Designing a minibinder against the BTB domain of Inhibitor of Bruton tyrosine kinase

The target is the BTB domain of Inhibitor of Bruton tyrosine kinase from Xenopus laevis.

Target sequence: HDVTFQVGTKIFPAHKYILALRCDFFSKLFSSGEINSLDFPEVHQKGEDAAGCDLFVIEKIPPELFSHVLQFIYSDTCDMLL

Starting binder sequence: MSAAERELARRKKKKLPMLFMRSGYLINILKENPGDGAAKKELEEKLNKIEEAIAIPKKLMPNFSSAPGIMFRMLKKRYKELQ

A model of the two together, with the target as the first chain:
Amino acid sequence: HDVTFQVGTKIFPAHKYILALRCDFFSKLFSSGEINSLDFPEVHQKGEDAAGCDLFVIEKIPPELFSHVLQFIYSDTCDMLL
Amino acid sequence: MSAAERELARRKKKKLPMLFMRSGYLINILKENPGDGAAKKELEEKLNKIEEAIAIPKKLMPNFSSAPGIMFRMLKKRYKELQ
């Protein structure tokens, strides 16, 4: 993994390529350095973690919701059924 | 299912994560500020968009994962509890 999200007290390691490929928000977040965060202003980059992964803090959403969102992004069920 | 229909479903799927996260954020805002009419209007708009987006893949792909449905029902329950 090359990115880490902190949501509340929970840590979610992830892969920028997968997130950018499957999610418009993360595609913009990682591809140009511009944040298309008008609808989600509580995402903040906090440099890198100890392993050199980019670190983002996401505030004001339940960590359980974020966990389900990541599971949805990593599951490619809609595309695989075609 | 046509190529155009598959592409539409793919575009909707790519937008769902932001819709879910934004809705969760708005619910938290309304817990702290119950009288925020703009947040309430936006949340209702986002929930409608989520409902539309999950209906299309389910019809086109009968084996579509229920994870988006579970997240949608969770968001609606939390919103109902605020009212």

All structures and binding effects here are computed predictions, not laboratory measurements.

Problem. In the binder's first helix, R10 has no steady partner, K14 meets target R22 and D24, M18 touches target F25 and D39, and Y25 lies against target F40, P41, E42 and K60. What do R10H, K14Q, M18N and Y25W do together?

Solution. Computed binding goes down sharply, so the starting design remains the running best. W25 keeps the same neighbors, Q14 trades its contacts for a hydrogen bond to the target's L21 backbone, and N18 keeps only target F25. A polar asparagine may suit that aromatic neighbor poorly, but no edit is isolated.

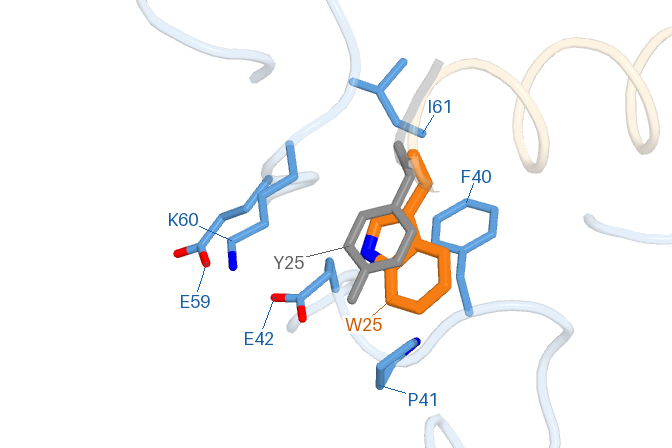
Y25W beside target F40, P41, E42 and K60, with the old side chain gray, the new one orange and target residues blue. Dashes in these pictures mark polar contacts in a single prediction; the discussion ignores those that don't recur across predictions.

Problem. Binder G24, in the first helix, only grazes target K60, I61, P62 and L65. How does G24A fare?

Solution. Computed binding goes up, and this variant becomes the running best. A24 rests against target I61. Its methyl group probably fills a small hydrophobic gap, and alanine also favors a helix more than glycine does.

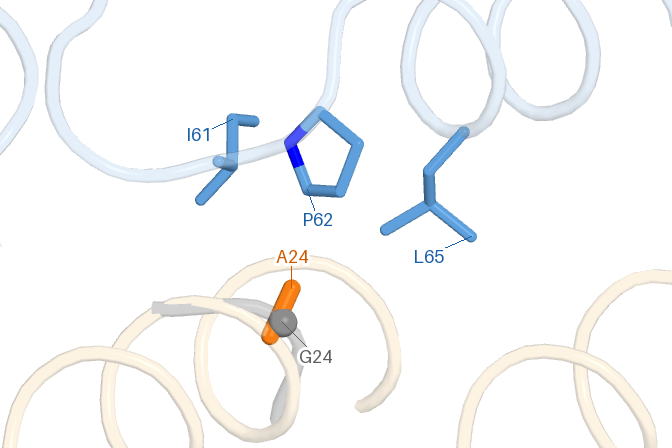
G24A with target I61, P62 and L65.

Problem. Binder K15 forms a salt bridge with target D24, L16 touches target F72, I54 in the second helix brushes target M80 and L81, and A67 in the third has no steady partner. What follows from K15Y, L16M, I54M and A67K?

Solution. Computed binding holds level, and the edits are dropped. Y15 and M54 lack steady contacts, M16 moves to target M80, and K67 lies along target H68, Q71 and F72, hydrogen bonding to Q71. Gains and losses may cancel.

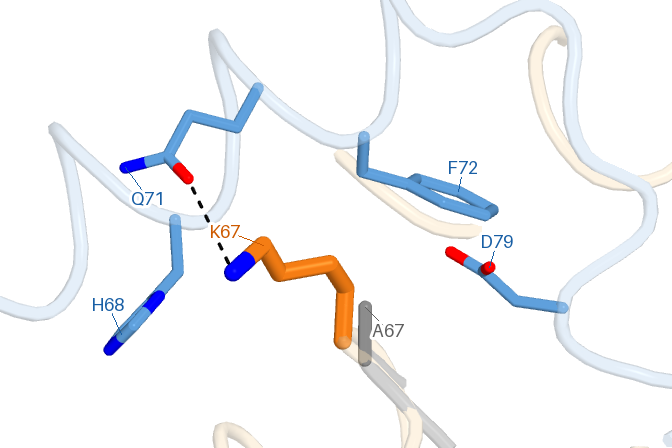
A67K with target H68, Q71 and F72.

Problem. Binder K14 touches target R22 and shares a backbone hydrogen bond with target D24. F20 skims target L65 and V69, A67 is free, and I70 touches target H68. What about K14H, F20L, A67L and I70L?

Solution. This variant becomes the running best, as computed binding goes up. H14 and L70 keep the old contacts, and L20 still skims target L65. L67 reaches target Q71 and F72, and binder F64 and S65 also settle against F72. Better burial of that ring is a plausible reason, though the credit belongs to the set.

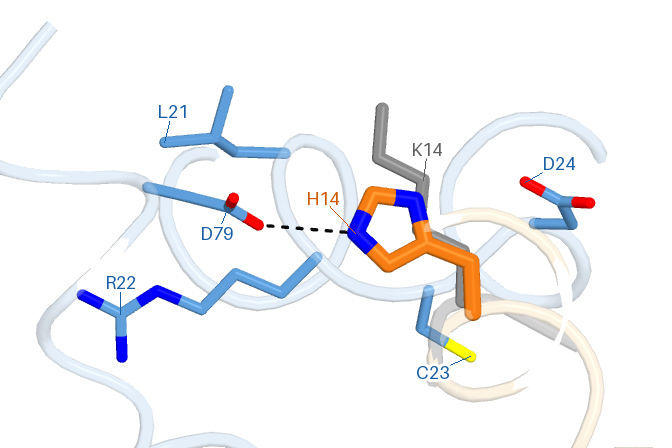
K14H with target L21, R22, C23 and D24.

Problem. Binder L16 and P68 both touch target F72, M18 touches target F25 and F40, and M71 lies against target L65, H68 and V69. Where do L16Y, M18F, P68S and M71V lead?

Solution. Computed binding goes down steeply, and none is kept. Y16 adds a hydrogen bond to target H68 and F18 keeps the same neighbors, but S68 leaves target F72 and V71 retains only target H68. The third helix probably covers less of the hydrophobic surface.

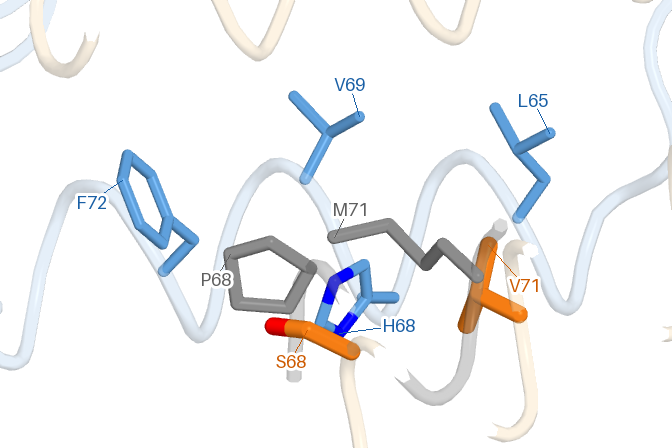
M71V and P68S with target L65, H68, V69 and F72.

Problem. Binder M21 sits among target F25, F26, I61, F66 and V69. R10 grazes target D79, H14 meets target R22 and D24, and P68 touches target F72. What happens with R10N, H14I, M21W and P68L?

Solution. Computed binding goes far down, and the variant is discarded. It has no reliable placement on the target, so new contacts cannot be read. Tryptophan may be too large for the methionine's pocket, although the other edits could contribute.

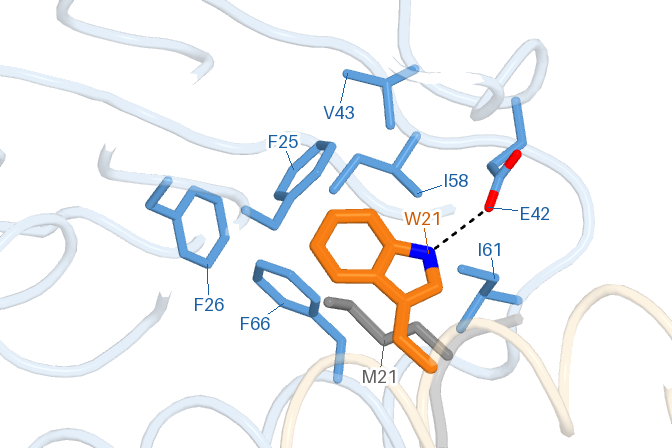
M21W with target F25, F26, I61 and F66.

Problem. Binder A24 rests against target I61. What does the larger side chain of A24V do?

Solution. Alanine stays, because computed binding goes down heavily. V24 touches target P62 and L65 instead, binder M21 loses target I61, and binder N28 and E32 lose target K60. The branched side chain seems to wedge the helix away from this target loop.

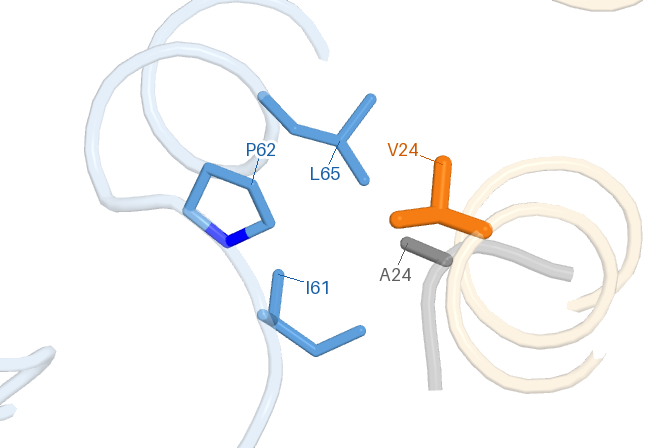
A24V with target I61, P62 and L65.

Problem. Binder M21 occupies the pocket lined by target F25, F26, I61, F66 and V69. What is the effect of M21E alone?

Solution. Computed binding goes down drastically, and methionine is retained. No dependable binding arrangement emerges. Glutamate is similar in length, but burying its charge among hydrophobic side chains probably costs too much.

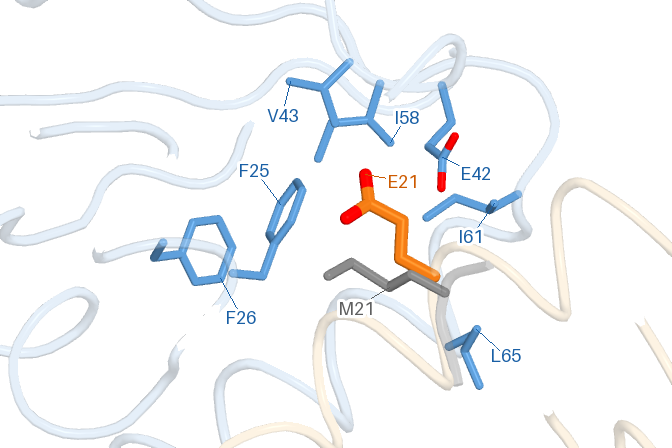
M21E, laid onto the earlier design's pose, with target F25, F26, I61 and L65.

Problem. Binder A24 touches target I61, and Y25 meets target P41, E42 and K60. L67 touches target Q71 and F72, and M74 meets target E64, L65 and H68. How do A24I, Y25Q, L67F and M74A fare?

Solution. The variant is set aside, with computed binding going far down. I24 adds target L65, Q25 hydrogen bonds to the target's E59 backbone, and F67 spreads over target L65, H68, V69 and F72, while A74 loses contact. Binder N28 and E32 again release target K60, as with A24V, which suggests crowding at position 24.

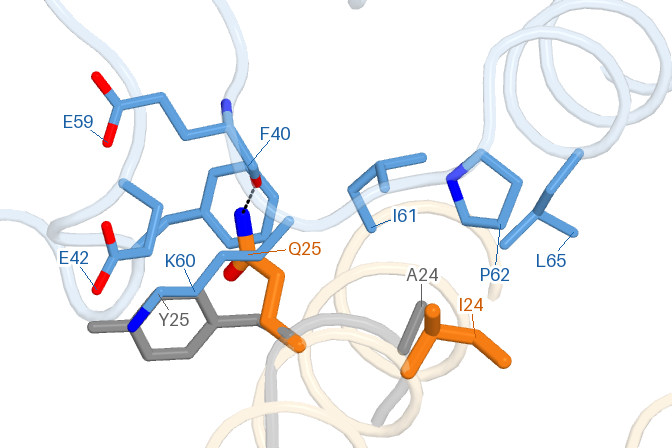
Y25Q and A24I with target E42, E59, K60, I61 and L65.

Problem. Binder R10 grazes target D79, K15 pairs with target D24, R22 brushes target P41, and L67 touches target Q71 and F72. What comes of R10H, K15G, R22K and L67V?

Solution. Computed binding goes down sharply, and the running best stands. The binder shifts. K22 hydrogen bonds to the target's D39 backbone and V67 adds target H68, but H10 and G15 have no steady partners, and binder K13 and H14 lose target D76, R22 and D24. Glycine may loosen this stretch of helix.

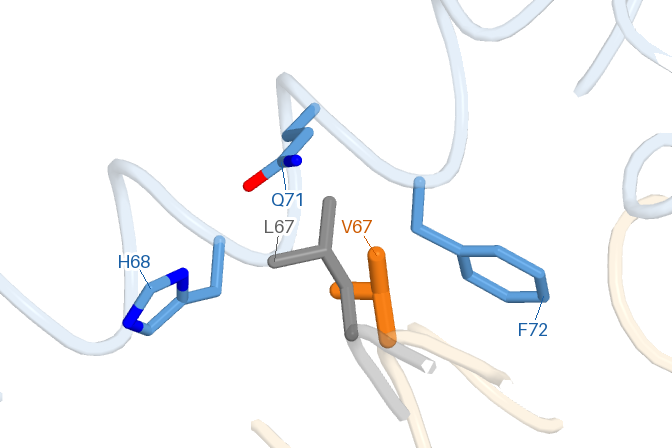
L67V with target H68, Q71 and F72.

Problem. Binder H14 meets target R22 and D24, and binder R22 brushes target P41. E45 and P57, in the second helix, make no steady contact. What do H14K, R22K, E45K and P57L bring?

Solution. Computed binding goes up, and all four enter the running best. K14 keeps the histidine's contacts, while K22 hydrogen bonds to the target's D39 backbone and forms a salt bridge with target E42. K45 and L57 have no steady partners. Lysine plausibly suits this acidic loop, but R22K also appeared in the previous variant and cannot take sole credit.

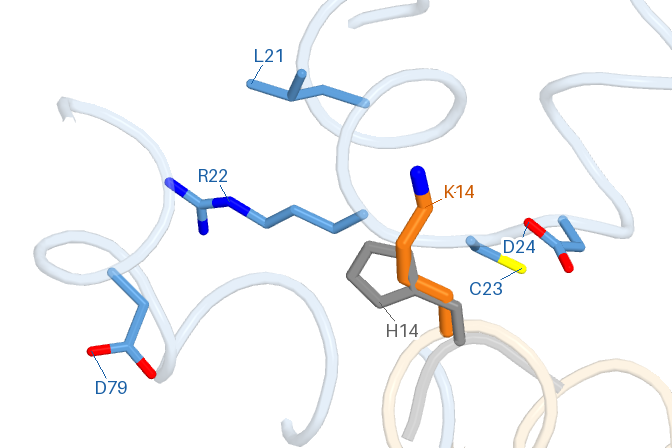
H14K with target L21, R22, C23 and D24.

Problem. Binder K13 forms salt bridges with target D76 and D79, L16 and P68 touch target F72, and R78 touches target P62. What results from K13E, L16A, P68Y and R78P?

Solution. Computed binding goes down a long way, and the edits are rejected. The binder sits differently, with E13 near the like charge of target E42, Y68 grazing target K60, and A16 and P78 without partners. Charge reversal probably disfavors the old arrangement, and proline may disturb the third helix.

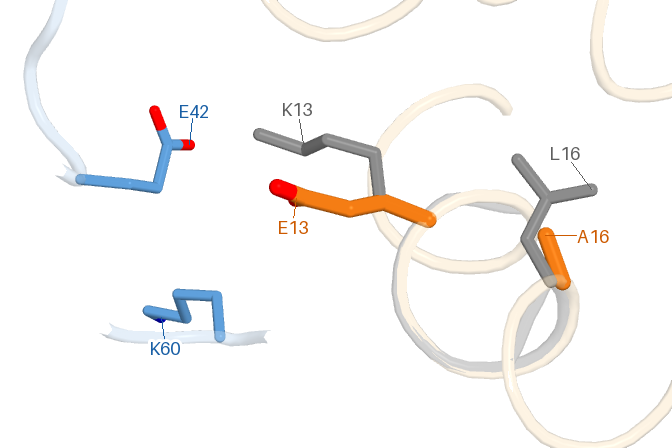
K13E and L16A with target E42 and K60, the old binder laid onto the new pose.

Problem. Binder K22 engages the target's D39 backbone and E42 side chain. What does K22P do?

Solution. Lysine stays, since computed binding goes down severely. The binder finds no trustworthy position. Proline can make neither interaction and, lacking a backbone NH, probably distorts the helix right beside binder M21.

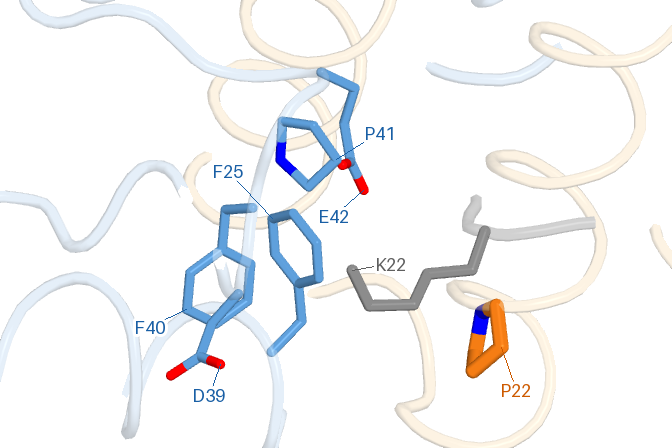
K22P, laid onto the earlier design's pose, with target D39, F40, P41 and E42.

Problem. Binder L75, in the third helix, lightly touches target L65. How does L75V compare?

Solution. Computed binding is essentially unchanged, so leucine remains. V75 sits against target L65, while binder P17 trades target I73 for V69 and binder A24 loses target I61. These small rearrangements appear to balance.

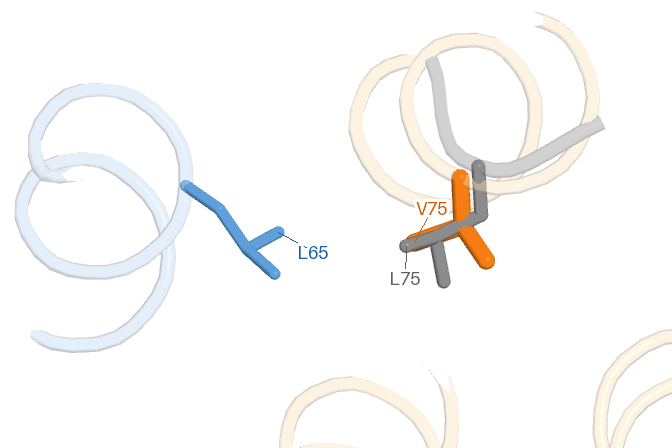
L75V with target L65.

Problem. Binder M21 fills its pocket, E32 pairs with target K60, L67 touches target H68, Q71 and F72, and M74 meets target E64, L65 and H68. What about M21T, E32Q, L67I and M74H?

Solution. Computed binding goes far down, and nothing carries forward. The complex is too uncertain to show contacts. Short, polar threonine would probably leave the pocket underfilled, though the other edits also alter interface residues.

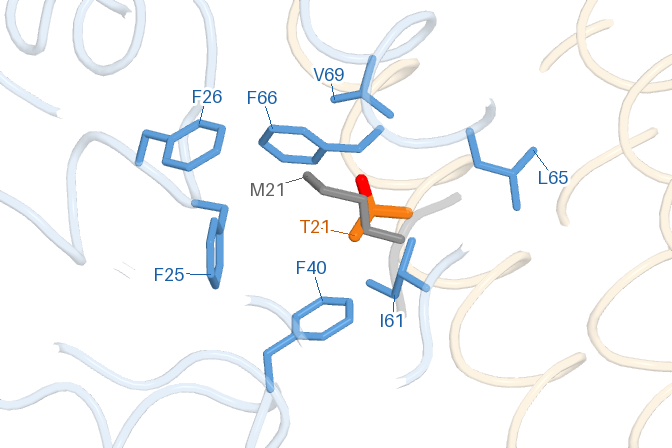
M21T with target F25, F26, I61, F66 and V69.

Problem. Binder M18 touches target D24, F25 and K28, N28 touches target K60, S66 is free, and L67 meets target H68, Q71 and F72. Where do M18Y, N28E, S66G and L67K lead?

Solution. Computed binding goes down, plainly but not drastically, and the running best holds. Y18 keeps only target F25, E28 still touches target K60, and G66 stays free. K67 hydrogen bonds to target H68 and Q71, but both it and binder S65 leave target F72. The new bonds may not repay the lost packing.

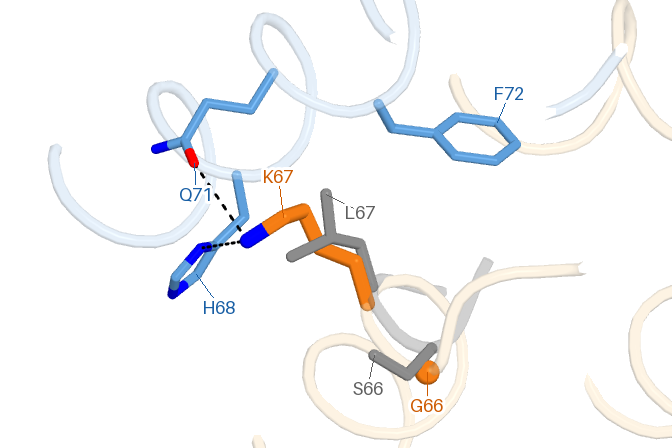
L67K and S66G with target H68, Q71 and F72.

Problem. Binder K13 pairs with target D76 and D79, P17 nestles against target C23, F72 and I73, P68 touches target F72, and L75 grazes target L65. What follows from K13E, P17L, P68A and L75V?

Solution. With computed binding going down steeply, the variant is dropped. No convincing complex is predicted. L75V was neutral alone, so suspicion falls on the others: E13 would face aspartates, L17 may crowd its site, and A68 may cover less of target F72.

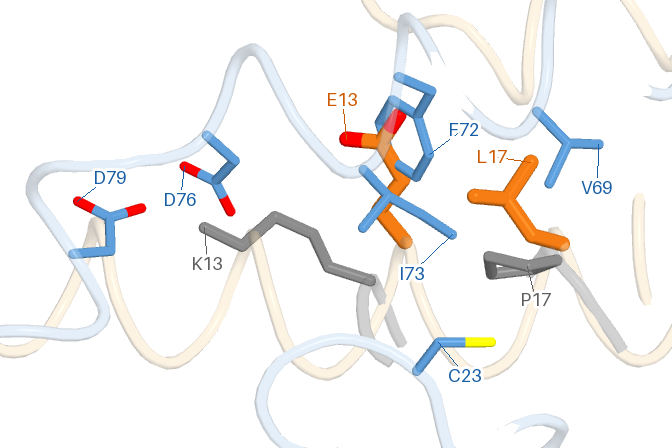
P17L and K13E, laid onto the earlier design's pose, with target C23, F72, I73, D76 and D79.

Problem. Binder L16 touches target F72. What does L16V change?

Solution. Computed binding stays about level, and the edit is not adopted. V16 has no steady contact, and binder P17 loses target I73. The leucine's contact seems dispensable, perhaps because other binder residues also cover target F72.

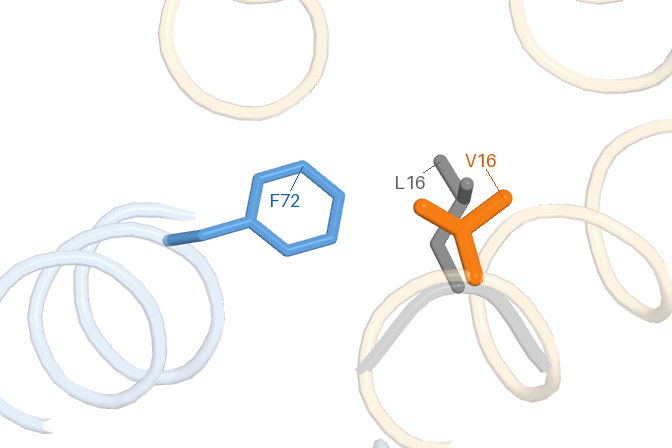
L16V with target F72.

Problem. Binder K15 forms a salt bridge with target D24. How does K15R fare?

Solution. There is no appreciable change in computed binding, so lysine stays. R15 only brushes target D24, and binder M18 loses target K28. This salt bridge probably contributes little, consistent with the neutral variant containing K15Y.

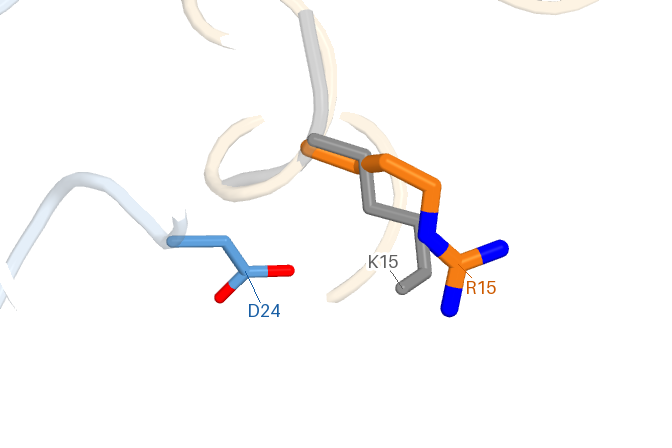
K15R with target D24.

The overall best carries F20L, R22K, G24A, E45K, P57L, A67L and I70L, with position 14 back to lysine. Its computed binding is far above the start's, and its interface is confidently predicted.

Final binder sequence: MSAAERELARRKKKKLPMLLMKSAYLINILKENPGDGAAKKELEKKLNKIEEAIAILKKLMPNFSSLPGLMFRMLKKRYKELQ

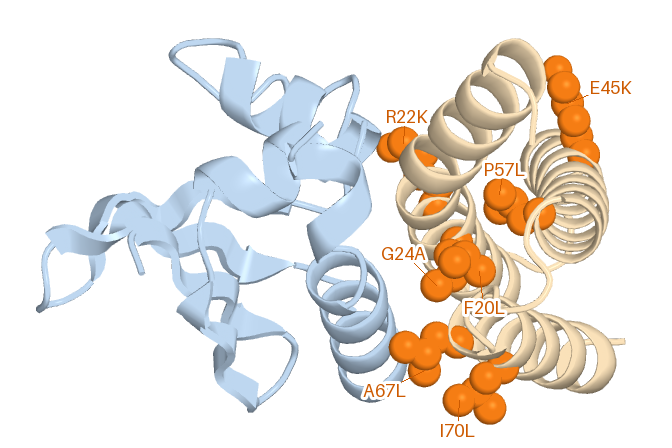
The final complex, with the target pale blue, the binder pale orange and side chains that differ from the start as orange spheres.

The predictions favor methionine at binder position 21, in the pocket of target F25, F26, I61, F66 and V69, and a small alanine at 24 against target I61. They favor nonpolar cover for target L65, H68, V69 and F72, supplied by binder P17, L67, P68, M71 and M74, with binder M18 against target F25 and Y25 against target P41, E42 and K60. Around this core, binder K13 faces target D76 and D79, K22 faces target D39 and E42, and E32 faces target K60. Most of these preferences are inferred from combined edits, while binder positions 15, 16 and 75 tolerate conservative single edits.

The predictions argue most directly against a negative charge at binder position 21, branched bulk at 24 and proline at 22. Less directly, they disfavor tryptophan or threonine at 21, glutamate at 13, and trading the third helix's hydrophobic packing for shorter or more polar side chains.